User: The target is a CheR-type methyltransferase domain-containing protein from Bacteroidia, possibly just one domain of it, and the binder is a 92-residue minibinder.

Target: MELGINEIREITKVMAAYPDMNYTNYSLSFLKRRLSKVFTQSSLRRLDLLQEKLKDVNFRDEIMSEIMVNTTEMFRDPALWRTLRDKVLTNMPVGSDKIWFPVESDGEETFSLALVLHEKGLGDKYKIICQTPSRLRFENISKGVVNQDKFETNLTNYKRLEDKNCYADYFEKDNGKTVLLEQYRSNIECRLSCYFSQAMPENSVALIMFRNISIYYNHLLARKAFRILINSLIPGGYLIIGVKERLPKELADELEVVDANENIYRKPASNNYSYYV

Starting binder: MPDFDDSEEGIRERMRYLLDQRDYDGLAEILDNHPELQTIDAEEYQKEMPDDFDFDERIEELAELARNSTDEEQIEVLIYEIAQLQAAKRRR

Here is the predicted structure of the unmutated complex.
């Protein structure tokens, strides 16, 4: 039984009472698709019964897990990862050893960066802070669990980085699951939180990876989200978004374009105009 | 012009057609006929934008992304946002 749009609006209002469940300004077509999978029982469409069910943290986690961005793949858009490896990591700003993933779903982006850092000898230099509001996804990422259904796609993408290493050697099987070996994820700190409520501090991170998320936001939410992210960057820090995304122009104008094809941006250095750059 | 019914699928197909024709006013008119599809009221959306916000530039950015995408969910999301921005522009 499919949810109607008015039902989605009422459900969204009820959910917004809970931390990290404010989906106001998300696309309604996106919410309809994701919420219809959870709301198969007609009794949950009564707002009083929904309010009572939402007191259950496991039910809230189910909803949050379903609304997460579609599973992606490791090394999605391989040209971005080559450019990150060869242009960004070689020119990282001084002043922070933190790299931030404000929103993770299955960990593919975080694990991809961890492998790139390892291959560049930077695995001990940078700490990756990855956040997710979903307890189930937090647990899987913390254990290094990867999506086995995507193995061939991930392998194909990795080969296009033109690296000589063997992709399969980074993983082991553990009780039927494919798991990234601990030595390649030791610098990952996963946090069970939402970046809207628990952002990284102002001027605290050197690189933010925020790819293929904002496309599901209307302009107001995108503006709010990117303001949070830009404030967290140190001067000279990088922001990387999805290749098929576009920053709100009013925020893009505050940043330097490092690579227009791969959507790599940099927060200007402070007001040190004497840099003579 | 294809013949589209008023089912949910017919509306999606009509929106795709209008996007391909660059008929953004047509997209906004779908919201006039189906106000339940909008996330935010057009007048409210217009009021939240800066006075110098360039609706046409943003709409064309999103339209180009939608035309170059192969992800049906993303295409649908982009088309609905284009329609909402155009409706907001018409209130300015």
């Amino acid at each position: 039984m499919e949810l109607g749009i008015n039902e989605i609006r009422e459900i969204t209002k009820v959910m917004a009472a809970y931390p990290d469940m404010n989906y106001t300004n998300y696309s309604l077509s996106f919410l309809k698709r994701r919420l219809s999978k959870v709301f198969t029982q007609s009794s949950l469409r009564r707002l009083d019964l929904l309010q009572e069910k939402l007191k259950d943290v496991n039910f809230r986690d189910e909803i949050m897990s379903e609304i997460m961005v579609n599973t992606t793949e490791m090394f999605r858009d391989p040209a971005l990862w080559r450019t990150l490896r060869d242009k960004v990591l070689t020119n990282m700003p001084v002043g922070s050893d933190k790299i931030w993933f404000p929103v993770e779903s299955d960990g593919e982006e975080t694990f991809s960066l961890a492998l790139v850092l390892h291959e560049k000898g930077l695995g001990d230099k940078y700490k990756i802070i990855c956040q997710t509001p979903s307890r189930l996804r937090f647990e899987n990422i913390s254990k290094g669990v990867v999506n086995q259904d995507k193995f061939e796609t991930n392998l194909t993408n990795y080969k296009r980085l033109e690296d000589k290493n063997c992709y399969a050697d980074y993983f082991e099987k553990d009780n039927g699951k494919t798991v990234l070996l601990e030595q390649y994820r030791s610098n990952i700190e996963c946090r069970l939180s939402c970046y809207f409520s628990q952002a990284m501090p102002e001027n605290s991170v050197a690189l933010i990876m925020f790819r293929n998320i904002s496309i599901y936001y209307n302009h107001l939410l995108a503006r709010k989200a990117f303001r949070i992210l830009i404030n967290s960057l140190i001067p000279g820090g990088y922001l990387i978004i999805g290749v098929k995304e576009r920053l709100p122009k009013e925020l893009a104008d505050e940043l330097e374009v490092v690579d227009a094809n791969e959507n790599i941006y940099r927060k200007p250095a402070s007001n040190n105009y004497s840099y003579y750059v | 012009m294809p013949d589209f019914d008023d089912s949910e699928e017919g509306i999606r197909e009509r929106m795709r057609y209008l996007l391909d024709q660059r008929d953004y006013d047509g997209l906004a008119e779908i919201l006039d006929n189906h106000p339940e599809l909008q996330t935010i009221d057009a007048e409210e959306y217009q009021k939240e934008m800066p006075d110098d916000f360039d609706f046409d530039e943003r709409i064309e950015e999103l339209a180009e992304l939608a035309r170059n995408s192969t992800d049906e969910e993303q295409i649908e999301v982009l088309i609905y946002e284009i329609a909402q921005l155009q409706a907001a522009k018409r209130r300015r």

What is the site like?

Advisor: It spans helices and loops rich in basic residues, including Arg33, Arg34, Arg246 and Lys249, alongside Tyr216, His219 and Leu220. All structures and binding effects here are computed, not measured.

User: What does swapping the binder's proline 50 to glycine do? This loop residue only grazes target Arg223.

Advisor: The design comes out far behind in the prediction, with no reliable docked arrangement. Proline's rigidity may hold the loop in shape, whereas glycine loosens it.

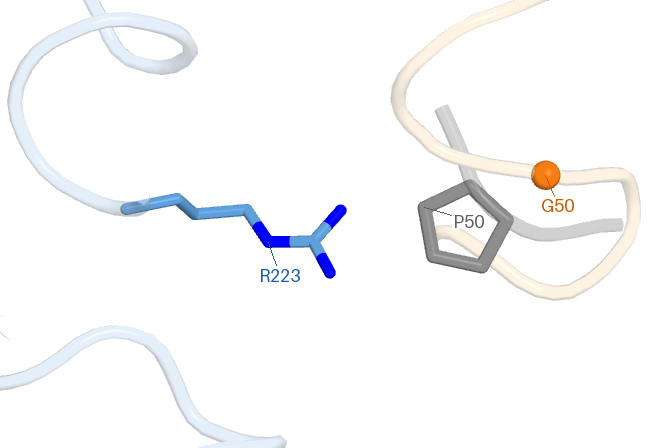
Proline 50 to glycine near Arg223, with the old side chain gray, the new orange and target residues blue. Throughout, dashed lines are the polar contacts of just the one model drawn; a bond that most other predictions lack is treated as absent in the text.

User: And glutamate 61 to alanine, in helix 4? The glutamate rests against target Arg246.

Advisor: Computed binding goes up, making this the current lead. Ala61 hardly reaches Arg246, but binder Arg58 gains a hydrogen bond to target His219. The glutamate formed no salt bridge, so trimming it may cost little while letting Arg58 settle.

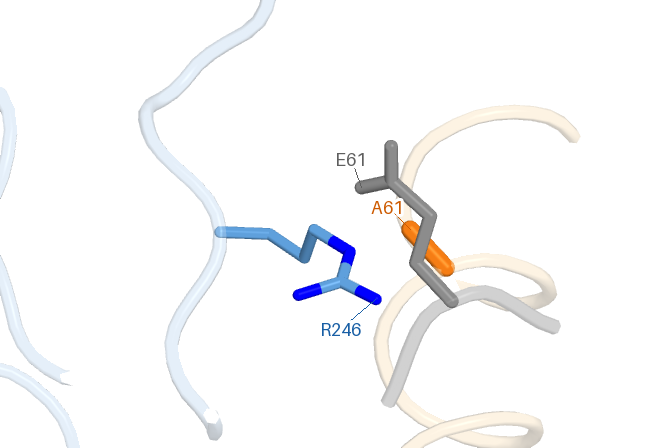
Glutamate 61 to alanine, beside target Arg246.

User: What about glutamate 36 to arginine with arginine 58 to histidine? Glu36's backbone hydrogen-bonds to target Arg9, while Arg58 bonds to target His219 and Arg246's backbone.

Advisor: The pair is computed to be strongly unfavorable. Arg36 keeps the backbone bond, but His58 trades both partners for target Lys249. Histidine may be too short to bridge them, though either swap could be responsible.

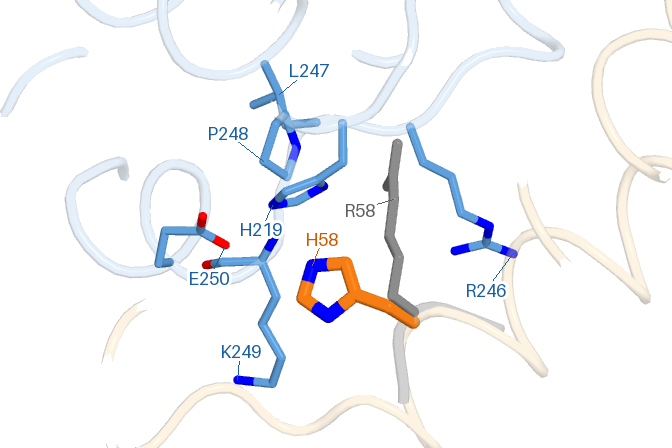
Arginine 58 to histidine, with target His219, Arg246 and Lys249.

User: How about threonine 39 to glutamine plus glutamate 48 to asparagine? In the current lead, they touch target Asn25 and Leu220, respectively.

Advisor: This is a better predicted binder and becomes the current lead, carrying Ala61 along. Gln39 lies against target Ile5 and Leu28 and hydrogen-bonds to Leu28's backbone. Asn48 stays on Leu220 and adds a bond from its backbone to target Arg223. Glutamine's longer reach plausibly helps, but the credit belongs to the pair.

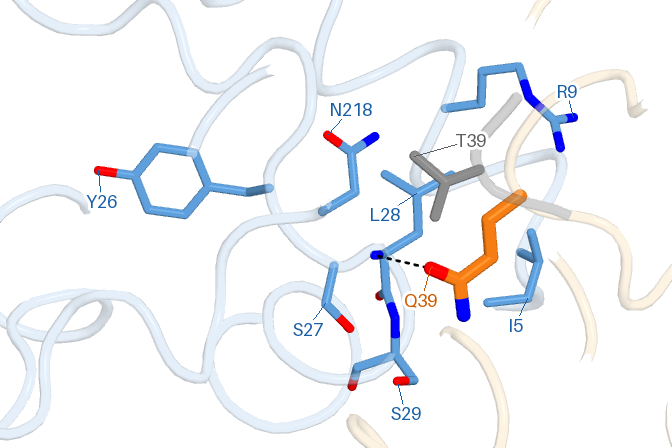
Threonine 39 to glutamine, near target Ile5 and Leu28.

User: Glu8, in binder helix 1, sits near the like-charged target Glu2. What does glutamate 8 to arginine do?

Advisor: It is predicted to destabilize the complex greatly. Arg8 lies near target Lys32, exchanging one like-charge pairing for another, and Gln39 loses its bond to Leu28. A positive charge probably suits this basic surface poorly.

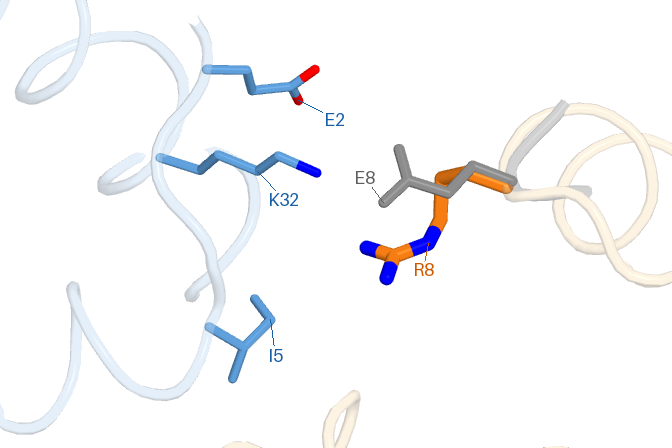
Glutamate 8 to arginine, with target Glu2, Ile5 and Lys32.

User: And glutamate 8 to aspartate with glutamine 74 to glutamate? Glu8 is near Glu2, and Gln74, in helix 5, touches target Ile215 and hydrogen-bonds to Tyr216.

Advisor: Computed binding goes down. Asp8 just brushes target Lys32. Glu74 keeps Ile215 and forms a salt bridge with target Arg76, but gives up Tyr216. The bridge may not repay that loss, although Asp8 could also contribute.

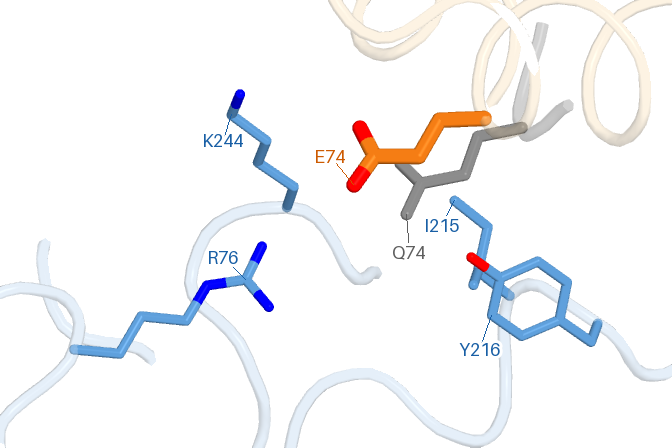
Glutamine 74 to glutamate, among target Arg76, Ile215 and Tyr216.

User: What about glutamate 57 to aspartate? This helix 4 residue leans on target Lys249.

Advisor: That design is a poorer predicted binder. Asp57 keeps the charge but, one methylene shorter, scarcely meets Lys249, suggesting that reach matters here.

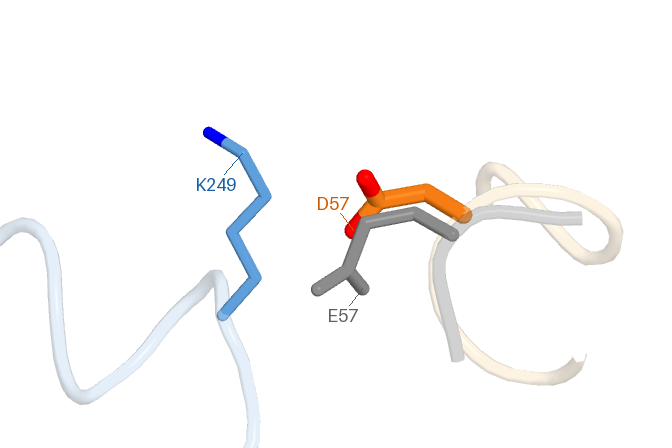
Glutamate 57 to aspartate, beside target Lys249.

User: Suppose glutamate 8 to aspartate comes with glutamine 39 to threonine. Glu8 neighbors target Glu2, and Gln39 holds Ile5 and Leu28.

Advisor: The combination comes out behind in the prediction. Asp8 again grazes Lys32, and Thr39 falls back to target Asn25, without the Leu28 bond. That fits a useful role for glutamine, but Asp8 prevents a clean comparison.

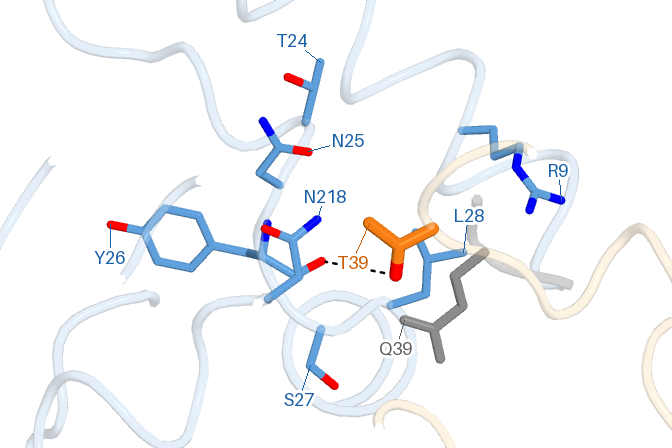
Glutamine 39 to threonine, with target Asn25 and Leu28.

User: How does glutamate 8 to arginine fare with arginine 58 to isoleucine? Glu8 is by target Glu2, and Arg58 links His219 and Arg246.

Advisor: Predicted binding drops sharply, and the binder docks differently. Arg8 pairs with target Glu250 but sits near Arg223, while Ile58 lands on target Ile5, Ser29 and Lys32. Isoleucine cannot make arginine's side-chain hydrogen bonds, which may free the binder to move, though Arg8 alone is already very unfavorable in the prediction.

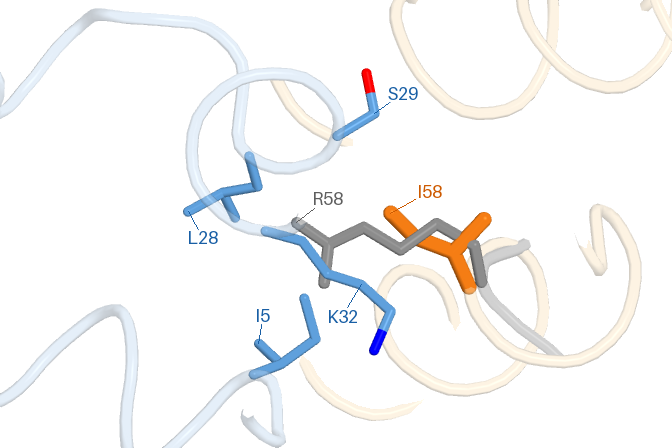
Arginine 58 to isoleucine near target Ile5, Ser29 and Lys32, with the old binder overlaid on the new pose.

User: And tyrosine 45 to arginine with phenylalanine 53 to asparagine? Tyr45, in helix 3, contacts target Asn218 and Leu220 and bonds to His219's backbone. Phe53 rests on His219 from a loop.

Advisor: These swaps are computed to be highly unfavorable, and no dependable placement emerges. Removing both rings probably strips away the packing around His219, though their separate shares are unknown.

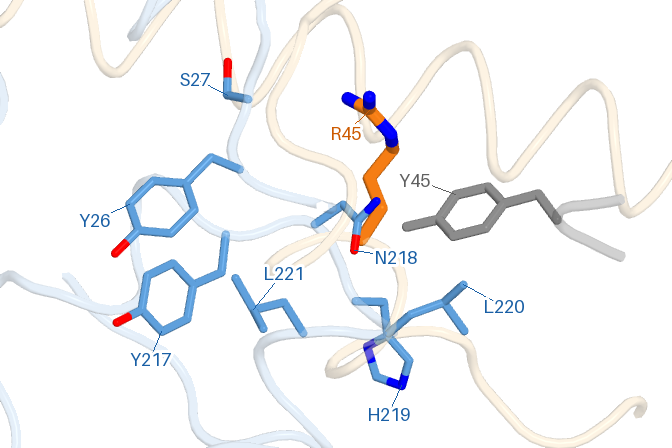
Tyrosine 45 to arginine near target Asn218, His219 and Leu220, with the variant overlaid on the earlier pose.

User: What about glutamine 38 to aspartate plus valine 77 to tryptophan? Gln38's backbone bonds to target Arg9, and Val77, in helix 5, nestles against target Ser27, Phe30 and Tyr216.

Advisor: The design falls far behind in the prediction. The binder shifts, with Asp38 on target Lys32 and Trp77 against Ser29, Phe30, Arg33 and Tyr216, while Gln39 leaves Leu28. Tryptophan may be too bulky for valine's niche, but its effect isn't isolated.

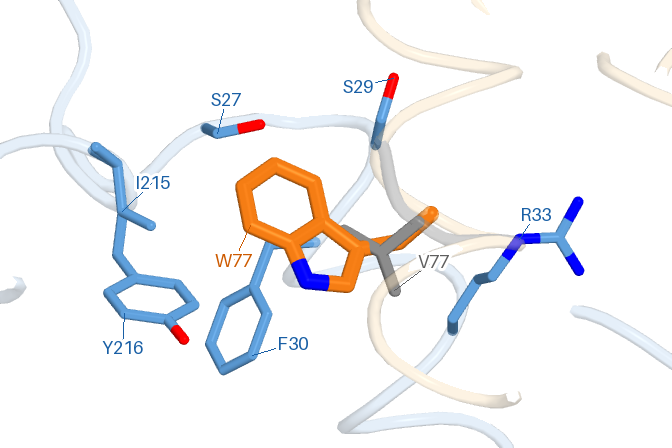
Valine 77 to tryptophan near target Phe30, Arg33 and Tyr216, with the old binder overlaid on the new pose.

User: How about glutamate 8 to lysine and arginine 58 to leucine? Again, the originals sit by target Glu2 and between His219 and Arg246.

Advisor: Computed binding goes down, and the binder adopts another orientation. Lys8 finds no lasting partner, and Leu58 meets target Ser29 and Lys32. As with isoleucine, losing Arg58's hydrogen bonds may remove an anchor, though position 8 changes too.

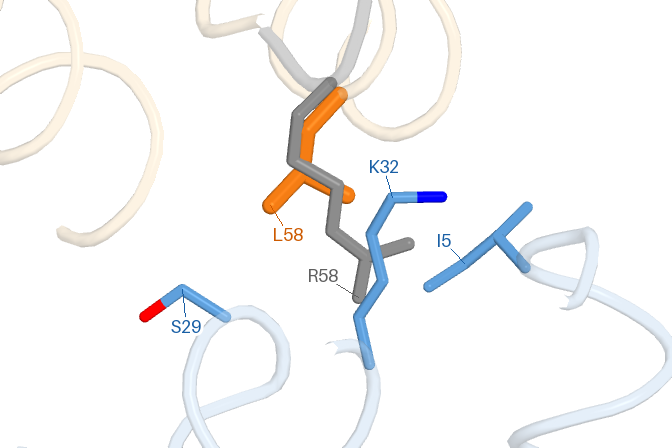
Arginine 58 to leucine near target Ser29 and Lys32, with the old binder overlaid on the new pose.

User: And glutamate 57 to aspartate with alanine 61 to aspartate? They currently touch target Lys249 and Arg246, respectively.

Advisor: Together they are predicted to destabilize the complex. Asp57 hardly reaches Lys249, and Asp61 touches Arg246 without a salt bridge. Asp57 alone also comes out behind, so Asp61 may simply fail to compensate.

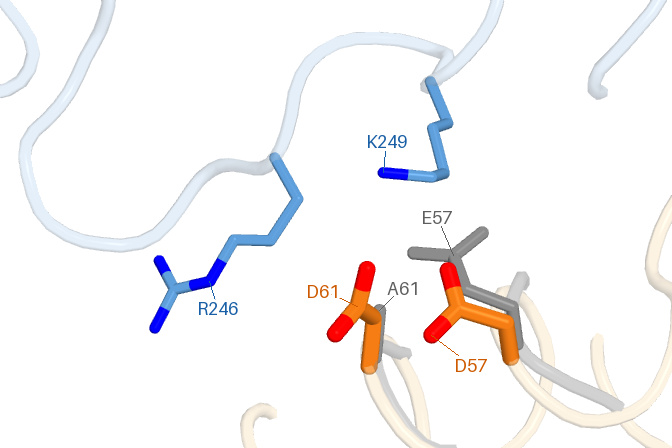
Alanine 61 to aspartate and glutamate 57 to aspartate, with target Arg246 and Lys249.

User: What happens with methionine 49 to valine and leucine 65 to valine? Met49, in a loop, covers target His219 and Leu220. Leu65, in helix 4, spans target Lys244, Glu245 and Arg246.

Advisor: The result is a much poorer predicted binder, in a shifted position. Val49 has no stable contact, and Val65 keeps Lys244 and Glu245 but exchanges Arg246 for target Ile215. Valine is probably too short at one or both places.

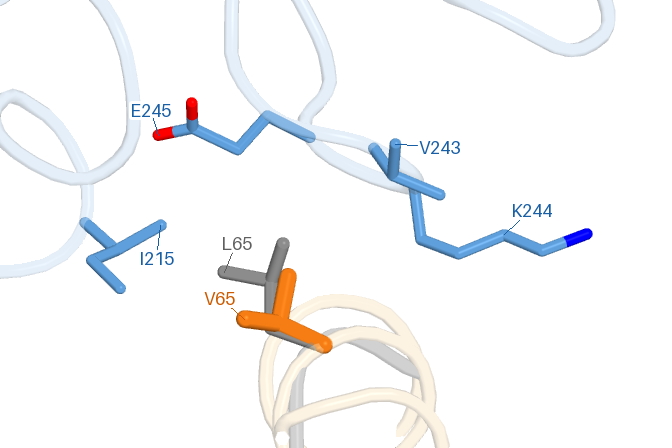
Leucine 65 to valine near target Ile215, Lys244 and Glu245, with the old binder overlaid on the new pose.

User: And glutamate 57 to methionine with glutamate 72 to aspartate? Glu57 leans on target Lys249, and Glu72, in helix 5, skims target Arg33.

Advisor: Computed binding goes down steeply. Met57 still touches Lys249, while Asp72 loses steady contact. Position 57 may need charge as well as length, but these modest contact changes don't explain so large a drop.

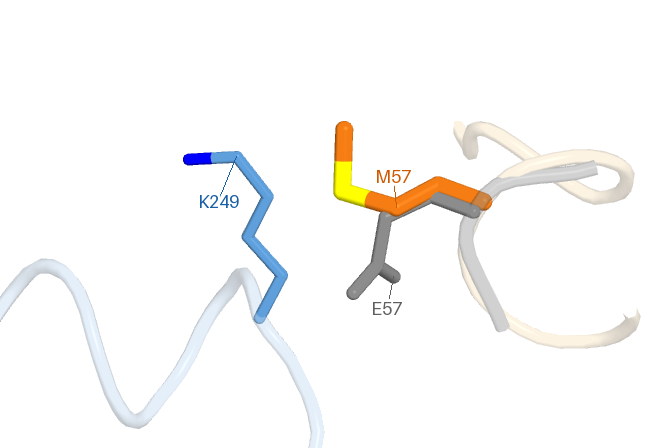
Glutamate 57 to methionine, beside target Lys249.

User: Which design is best overall?

Advisor: The one combining glutamate 61 to alanine, threonine 39 to glutamine and glutamate 48 to asparagine. It comes out far ahead of the start in the prediction, with a confidently modelled interface.

Final binder: MPDFDDSEEGIRERMRYLLDQRDYDGLAEILDNHPELQQIDAEEYQKNMPDDFDFDERIEALAELARNSTDEEQIEVLIYEIAQLQAAKRRR

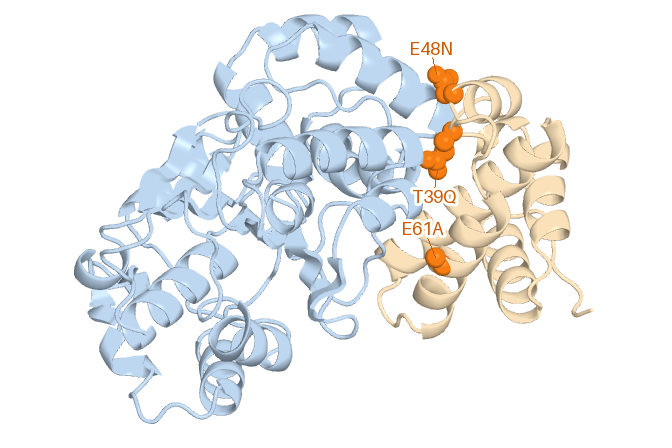
The final complex, with the target pale blue, the binder pale orange and side chains changed from the start as orange spheres.

User: So what does this target want from a binder?

Advisor: The predictions favor aromatic and long hydrophobic side chains around target His219 and Leu220, supplied by binder Tyr45, Phe53 and Met49, with Pro50 likely bracing the loop. They also favor Arg58 linking target His219 and Arg246, a small residue at 61, a full-length glutamate at 57, and Gln39 together with Asn48.

Elsewhere, the best design sets Leu65 against target residues 244 to 246, compact Val77 against Phe30 and Tyr216, and Gln74 on Tyr216. Binder Glu73 and Glu76 form salt bridges with target Arg34 and Arg33, and Glu81 bonds to His219's backbone, though none of these three is varied.

The clearest things to avoid are glycine at 50, arginine at 8 and aspartate at 57. Paired swaps also argue, less directly, against replacing Arg58, removing the aromatic rings, shortening Met49 and Leu65, or adding bulk at 77.